# Side-chain chemistry of a minibinder against a Rap1a immunity protein domain

Greasy and charged groups lie side by side at this site on the Rap1a immunity protein domain-containing protein from Rhodobacterales. Its helices mix aliphatic side chains with arginines, and an adjoining loop presents both charged residues and backbone groups. A binder must cover the nonpolar surface without stranding polar groups away from water.

Target sequence: MTVYQLLGALGDTAERGDVGNYLRGIIRKELASETPAFCPQDGQGRVDATALRDFALAKAPATADQKDMAARAVIIGYLEREYPCR

The starting design was a 65-residue helical minibinder: SIIELYDQLFDVVMFDKDDAKAKALFDEILKAAKEKGKTKLVAFLEKTKDNPSGSYIFMEKYLNQ

Modelled complex:
Amino acid sequence: MTVYQLLGALGDTAERGDVGNYLRGIIRKELASETPAFCPQDGQGRVDATALRDFALAKAPATADQKDMAARAVIIGYLEREYPCR
Amino acid sequence: SIIELYDQLFDVVMFDKDDAKAKALFDEILKAAKEKGKTKLVAFLEKTKDNPSGSYIFMEKYLNQ
Repeated sequence: MTVYQLLGALGDTAERGDVGNYLRGIIRKELASETPAFCPQDGQGRVDATALRDFALAKAPATADQKDMAARAVIIGYLEREYPCR
Repeated sequence: SIIELYDQLFDVVMFDKDDAKAKALFDEILKAAKEKGKTKLVAFLEKTKDNPSGSYIFMEKYLNQ
């Protein structure tokens, strides 16, 4: 999934289930790893669609960049920023 | 199942921002966790029940225990 596809899915109610499954899969795999990229605190762990969209647009403001950028990297980068391991 | 309820809670918190619905789903997860004897998950849910819409990522750590 590219950032372009992610941004489209975040704005489309019909794609809500699919984008949610994609995000949960990334989070599930990362938190199961020995060295997770993000470390959410107890009682904190929300992924807000608006905040994720804004972060992705800041990383890839041009459509050409969005089509060339992997959504997984942006999602992990967002979660690293929100829930740093330090 | 608990996993299905968790998936619904994730989607509600992420997209709908409906705190009442999030709390209802959180309470259903807690009830199911108690019924299945998921002691660590119950402890986590009791610790975080004051912020049900903010704790759902952490549930991933407890869902398979």

All structures and shifts in binding were computed, not determined by experiment. Each trial changed the running best, initially the starting design, and was compared with it.

## 1. M14F

M14F increased predicted affinity and entered the running best. In binder helix 1, Met14 had rested against target Leu23, Val47 and Ala49. Phe14 kept Leu23, Ala49 and the backbone hydrogen bond to Ala49, and reached Leu10 and Asp48. A broad, rigid ring probably filled this largely nonpolar pocket more fully, although contacts also shifted elsewhere.

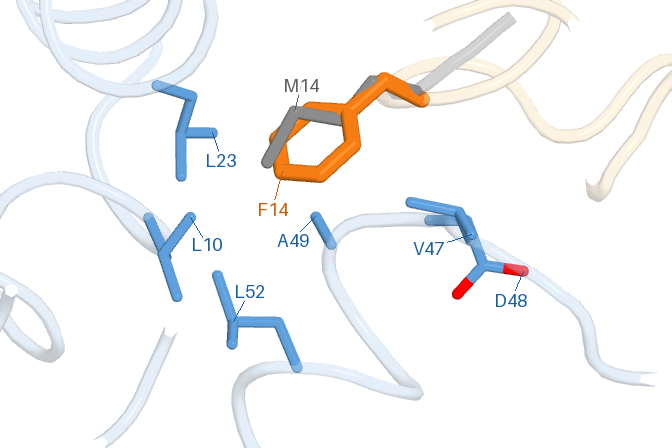
M14F beside target Leu10, Leu23 and Ala49, with the old side chain gray, the new one orange and target residues blue. In every panel, a dashed line is a polar contact in that particular model; the description keeps to bonds found in a majority of the models.

## 2. Y6D and V13L

Together, Y6D and V13L were expected to hurt binding and were dropped. In helix 1, binder Tyr6 had lain against target Arg24, whereas Asp6 formed a salt bridge with Arg28. Binder position 13 only grazed the target, as valine or leucine. An exposed ion pair may have been poor compensation for the ring, but neither change was tested alone.

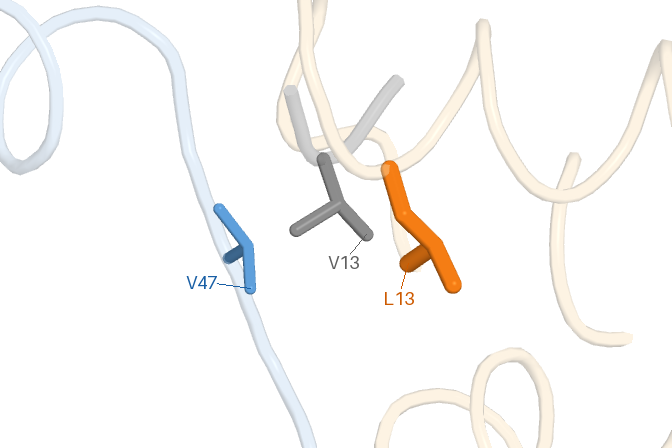
V13L near target Val47.

## 3. F14Y and G54W

Combining F14Y with G54W brought a large predicted loss. No reliable bound arrangement emerged. Binder Phe14 had occupied the nonpolar pocket, and the backbone of Gly54, in helix 4, had hydrogen-bonded to target Tyr83. A buried hydroxyl or a bulky indole at such a close approach could each have been responsible.

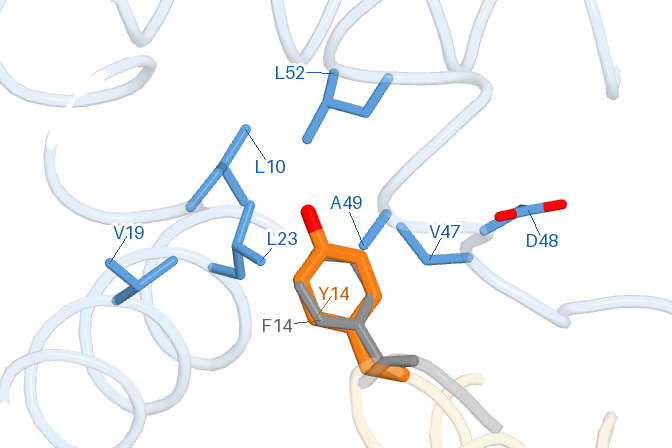
F14Y among target Leu10, Val19, Leu23 and Leu52.

## 4. F15E and D19Y

Predicted affinity fell sharply with F15E and D19Y. The binder's placement became uncertain. Its Phe15, in helix 1, had covered target Arg16 and Val19, while its Asp19, in helix 2, had only brushed target Arg46. Replacing that ring with a carboxylate seemed the likelier cause, though the pair could not establish this.

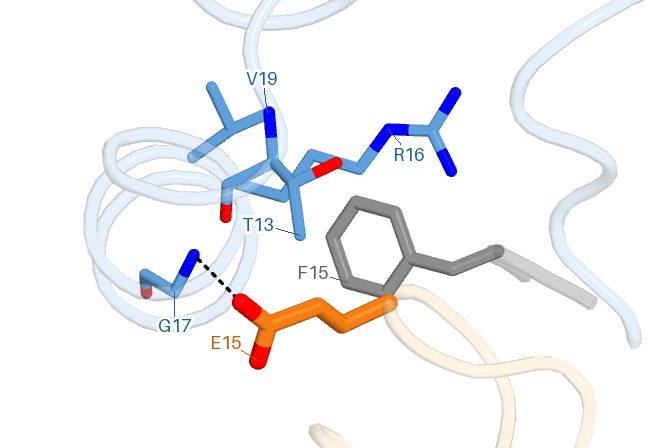
F15E near target Arg16 and Val19.

## 5. E60D

E60D was predicted to destabilize the complex. From binder helix 4, Glu60 had formed salt bridges with target Arg24 and Arg28 and lain along Arg24. Asp60 engaged only Arg28. The charge was unchanged, so the shorter side chain's lost reach toward Arg24 probably mattered.

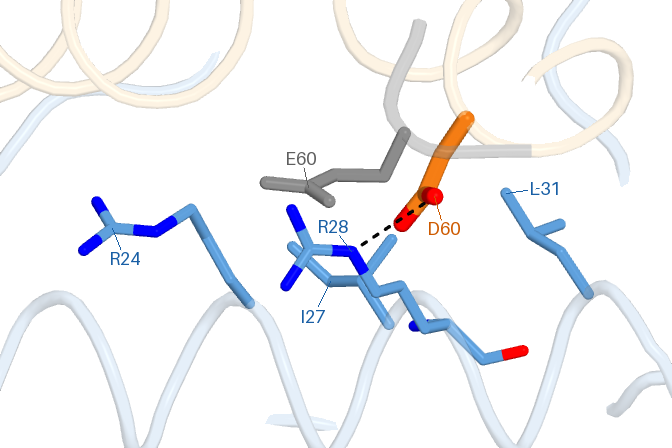
E60D near target Arg24 and Arg28.

## 6. E60L

E60L gave a predicted gain and joined Phe14 in the running best. Binder Leu60 gave up the salt bridges but nestled against target Arg24 and Ile27. An arginine offers a hydrocarbon stem as well as a charge, and covering this surface and the nearby isoleucine apparently outweighed the ion pairs. This also fitted aspartate, which had touched neither residue.

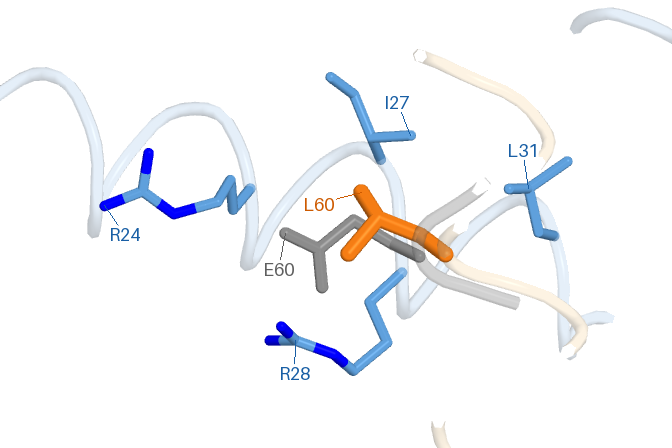
E60L beside target Arg24, Ile27 and Arg28.

## 7. F14R and L60T

F14R with L60T was expected to hurt binding severely. The complex could not be modelled with confidence. Binder Phe14 had been enclosed by target residues including Leu10, Leu23, Val47 and Leu52, an unpromising setting for a charge. Threonine also offered less hydrocarbon than binder Leu60 to target Arg24 and Ile27. Either change could have contributed.

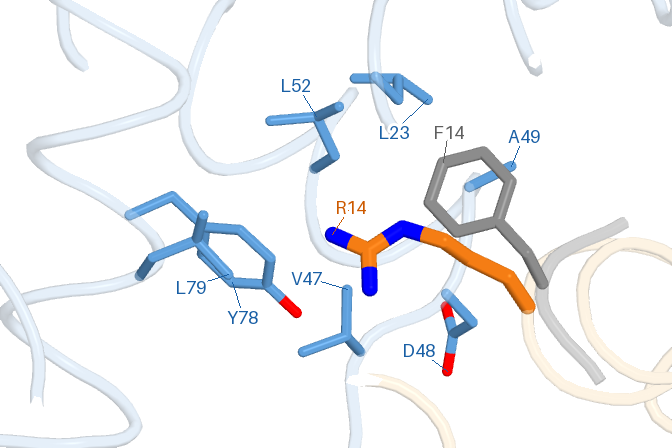
F14R, with the variant laid onto the earlier design's pose, near target Leu23, Val47 and Leu52.

## 8. F15L and S53I

Predicted affinity decreased with F15L and S53I. Binder Leu15 still met target Arg16 and Val19 but lost the ring's contact with Ala49. In helix 4, binder Ile53 leaned on target Arg46, which serine had only skimmed. The smaller side chain at 15 may have cost more than this contact returned, but the effects were not separated.

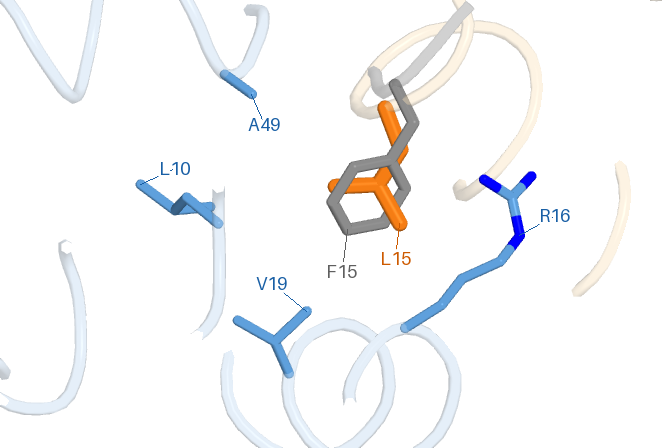
F15L near target Arg16, Val19 and Ala49.

## 9. F14M

Restoring methionine with F14M produced a large predicted loss. Binder Met14 retained the backbone hydrogen bond to target Ala49 but lost Leu10, Asp48 and Leu52, and binder Lys17 lost contacts with target Asp48 and Thr50. This again suggested that the ring filled the pocket better. The contacts did not clearly explain why the reversal had a larger effect than the original change.

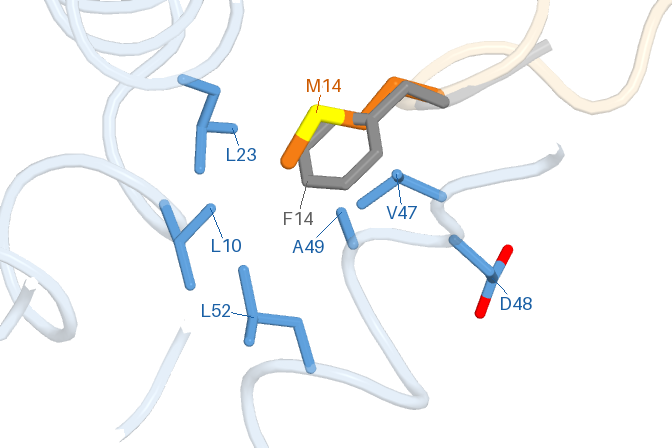
F14M among target Leu10, Leu23, Ala49 and Leu52.

## 10. K40E

K40E left predicted affinity essentially unchanged and was not kept. Neither lysine nor glutamate at this position in binder helix 3 made lasting contact with the target, which probably explained why reversing the charge mattered so little.

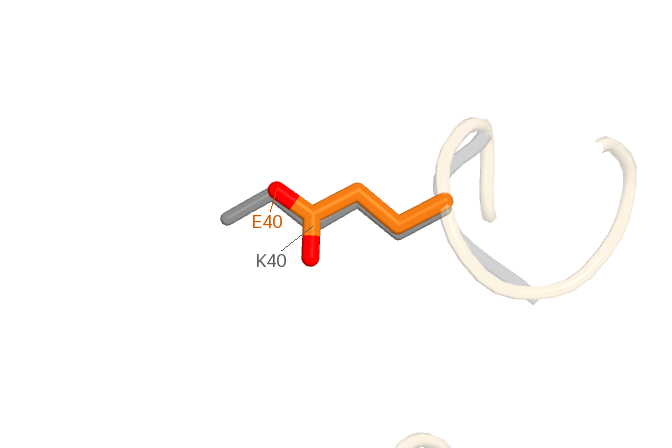
K40E, with no target residue close enough to be drawn.

## 11. Y6F and K61Q

Y6F and K61Q together were predicted to be neutral and were not adopted. Binder Phe6 lay against target Arg24 as tyrosine had, and in helix 4 binder Gln61 preserved lysine's contact with target Leu31. A salt bridge from binder Asp19 to target Arg46 disappeared. The ring at 6 and the stem at 61 seemed sufficient without hydroxyl or charge.

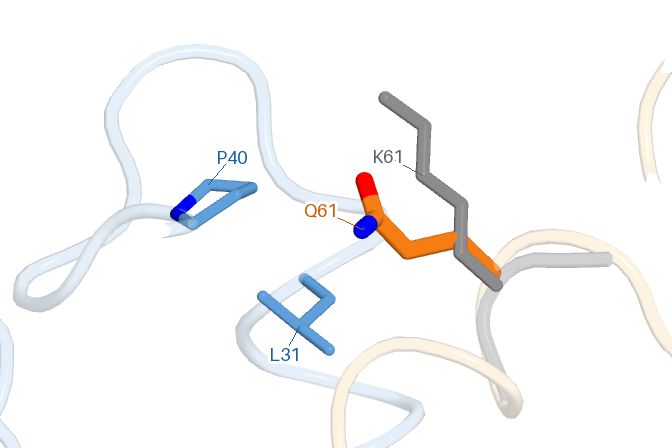
K61Q near target Leu31 and Pro40.

## 12. Y56F

Y56F made no appreciable difference to predicted affinity, so tyrosine stayed. In helix 4, binder Tyr56 had hydrogen-bonded to the backbone of target Val47, which Phe56 merely grazed. The bond apparently contributed little overall, perhaps because a hydroxyl must give up water to form it.

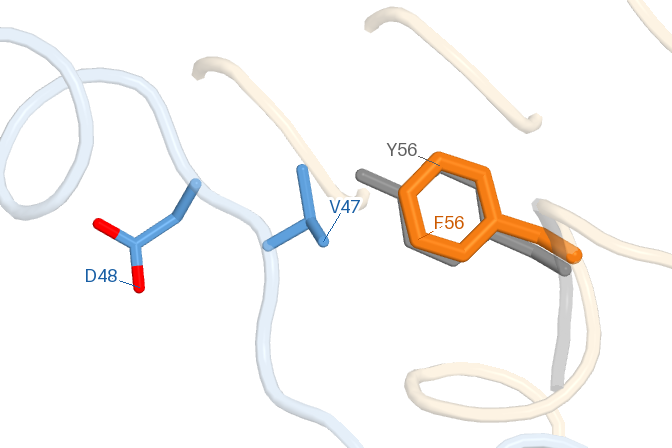
Y56F beside target Val47 and Asp48.

## 13. S53D

S53D was expected to hurt binding. Binder Ser53 had made glancing contact with target Arg46, while Asp53 only brushed Gly45 and gained no salt bridge. These sparse contacts did not explain the result, although an unpaired carboxylate near the loop backbone might have been costly.

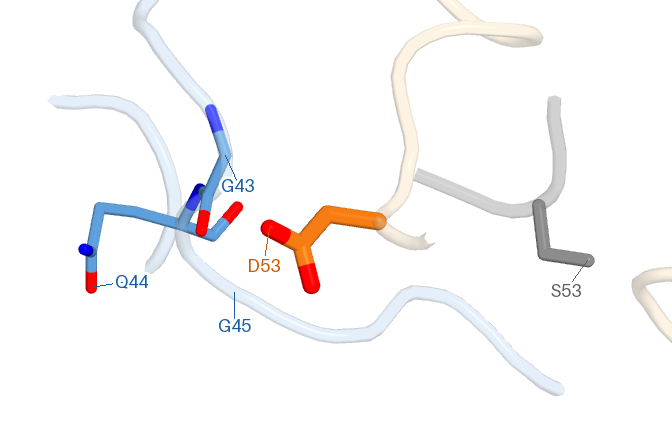
S53D, with the old binder laid onto the new pose, near target Gly43, Gln44 and Gly45.

## 14. F15Q

On its own, F15Q was predicted to destabilize the complex greatly. No dependable bound structure was obtained. Binder Phe15 had spanned target Arg16, Val19 and Ala49, and a flexible polar amide presumably could not replace its flat nonpolar face. This agreed with the earlier pairs containing glutamate or leucine here.

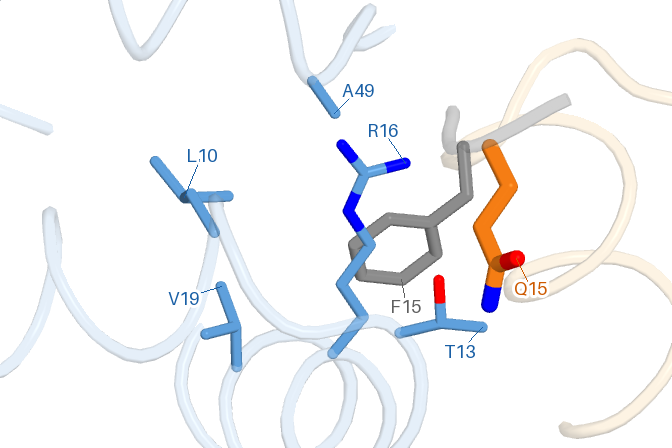
F15Q near target Arg16, Val19 and Ala49.

## 15. D16S and S53Y

Predicted affinity held roughly steady with D16S and S53Y, and neither was retained. In helix 1, binder Ser16 lost aspartate's salt bridge to target Arg16. Binder Tyr53 settled against target Arg46 and formed a backbone hydrogen bond with Val47. The effects may have cancelled, or both may have been small.

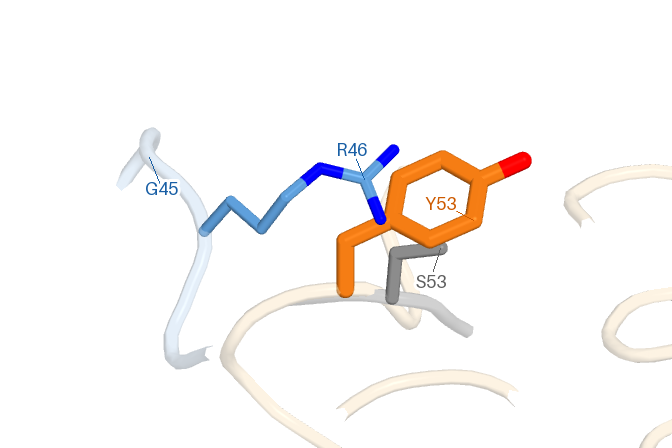
S53Y beside target Gly45 and Arg46.

## 16. F58E and N64S

F58E and N64S were expected to help binding, and both entered the running best. In helix 4, binder Phe58 had touched target Leu31, Phe38, Cys39, Pro40 and Tyr83. Glu58 kept Pro40, reached Gln41 and hydrogen-bonded to the Asp42 backbone, while neighbouring binder Ile57 gained contact with Pro40. Near the binder's C-terminus, Ser64 just reached target Arg28, where asparagine had made no lasting contact. A carboxylate accepting a backbone hydrogen bond plausibly suited this loop, but its contribution was not isolated.

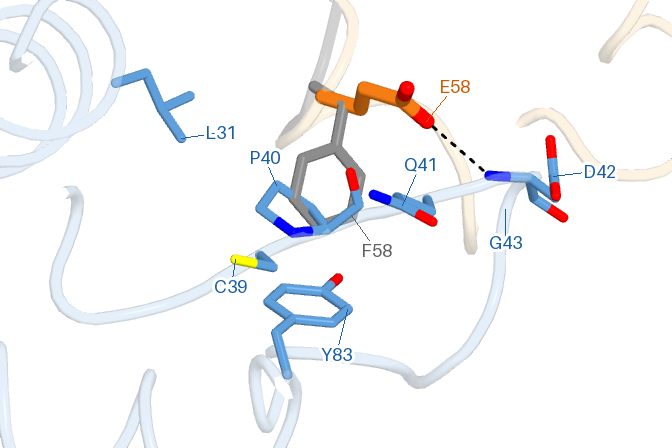
F58E beside target Pro40, Gln41 and Asp42.

## 17. F10Y and E58Q

A large predicted loss followed F10Y and E58Q. In helix 1, binder Phe10 had contacted target Leu23 and Arg24, but Tyr10 kept only Arg24. Binder Gln58 hydrogen-bonded to the backbone of target Pro40 and Asp42, while binder Ile57 lost target Pro40 and Tyr83. A hydroxyl near Leu23 may have disturbed the nonpolar fit, though losing the charge at 58 could also have mattered.

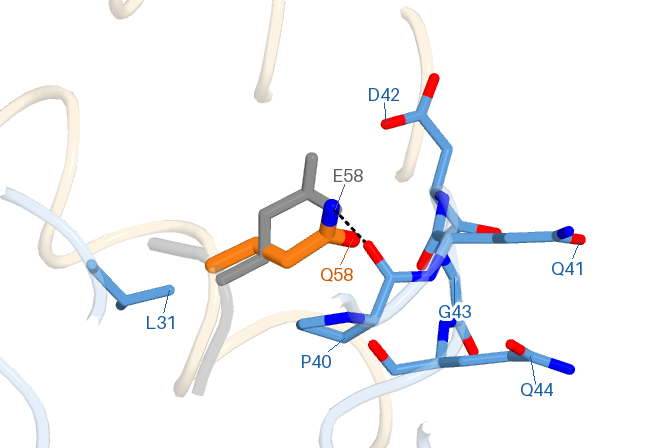
E58Q near target Pro40, Gln41 and Asp42.

## 18. F15H

F15H decreased predicted affinity steeply. The binder again lacked a convincing position on the target. Histidine is aromatic, but smaller and more polar than phenylalanine, and probably made a poor cover for target Arg16, Val19 and Ala49. Taken together, the variants at binder position 15 pointed to a need for both size and hydrophobicity.

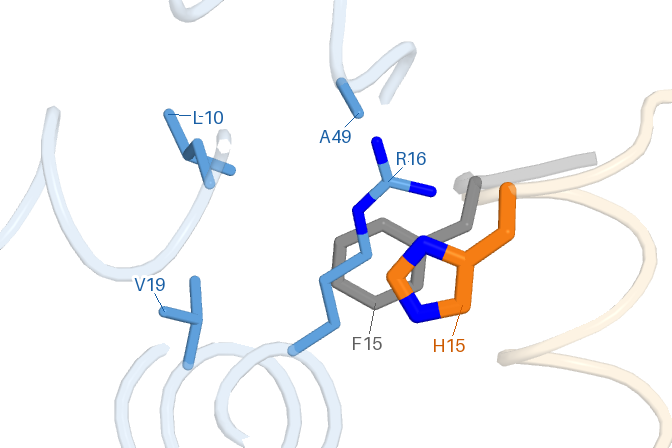
F15H near target Arg16, Val19 and Ala49.

## 19. I57S and K61L

I57S with K61L was predicted to destabilize the complex markedly. In helix 4, binder Ile57 had sat among target Ile27, Pro40, Val47 and Tyr83. Ser57 replaced these contacts with a hydrogen bond to the Gly45 backbone, and binder Glu58 lost its bond to target Asp42. Binder Leu61 still touched target Leu31, so emptying the nonpolar space at 57 was the likelier cause, although it was not tested alone.

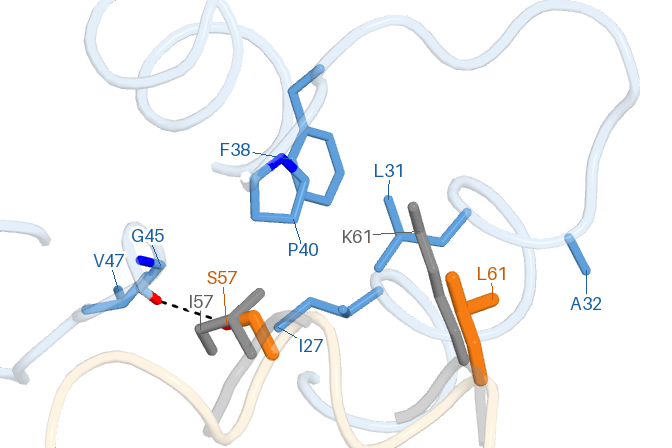
I57S and K61L near target Ile27, Leu31, Pro40 and Val47.

## The final design

The best design overall came from trial 16 and carried M14F, F58E, E60L and N64S. Its interface was modelled with confidence, and its predicted affinity was far higher than that of the starting design.

Final sequence: SIIELYDQLFDVVFFDKDDAKAKALFDEILKAAKEKGKTKLVAFLEKTKDNPSGSYIEMLKYLSQ

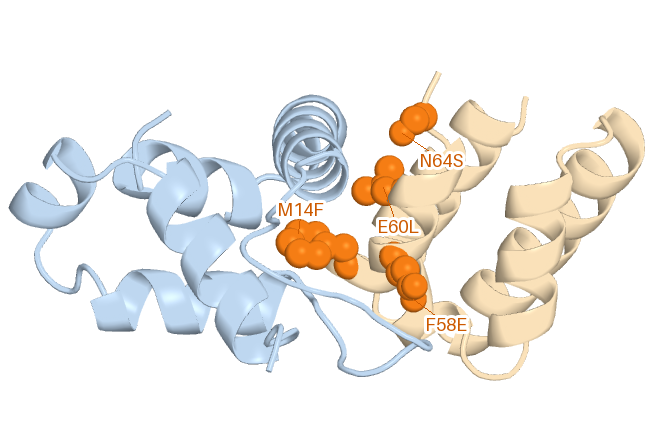
The final complex, with the target pale blue, the binder pale orange and side chains that differ from the start as orange spheres.

## What the predictions favored at this site

The predictions favored a well-filled nonpolar centre. Single changes supported phenylalanine at binder position 14, in the pocket lined by target Leu10, Leu23 and Leu52, and at 15, across target Arg16, Val19 and Ala49. They also supported leucine over either acid at 60, against target Arg24 and Ile27.

Paired changes suggested, less firmly, keeping binder Phe10 against target Leu23, Ile57 among target Ile27, Pro40 and Val47, and an aromatic ring at 6 against target Arg24. Glutamate at 58, bonded to the target Asp42 backbone, was favored in combination with Ser64. Binder Lys40, the hydroxyls of Tyr6 and Tyr56, and the charge of Lys61 appeared dispensable.

The changes to avoid were smaller or more polar side chains at binder positions 14 and 15, probably also polar ones at 10 and 57, and aspartate at 53 or 60. A salt bridge or hydrogen bond gained at the expense of central nonpolar contact was generally predicted to be a poor exchange.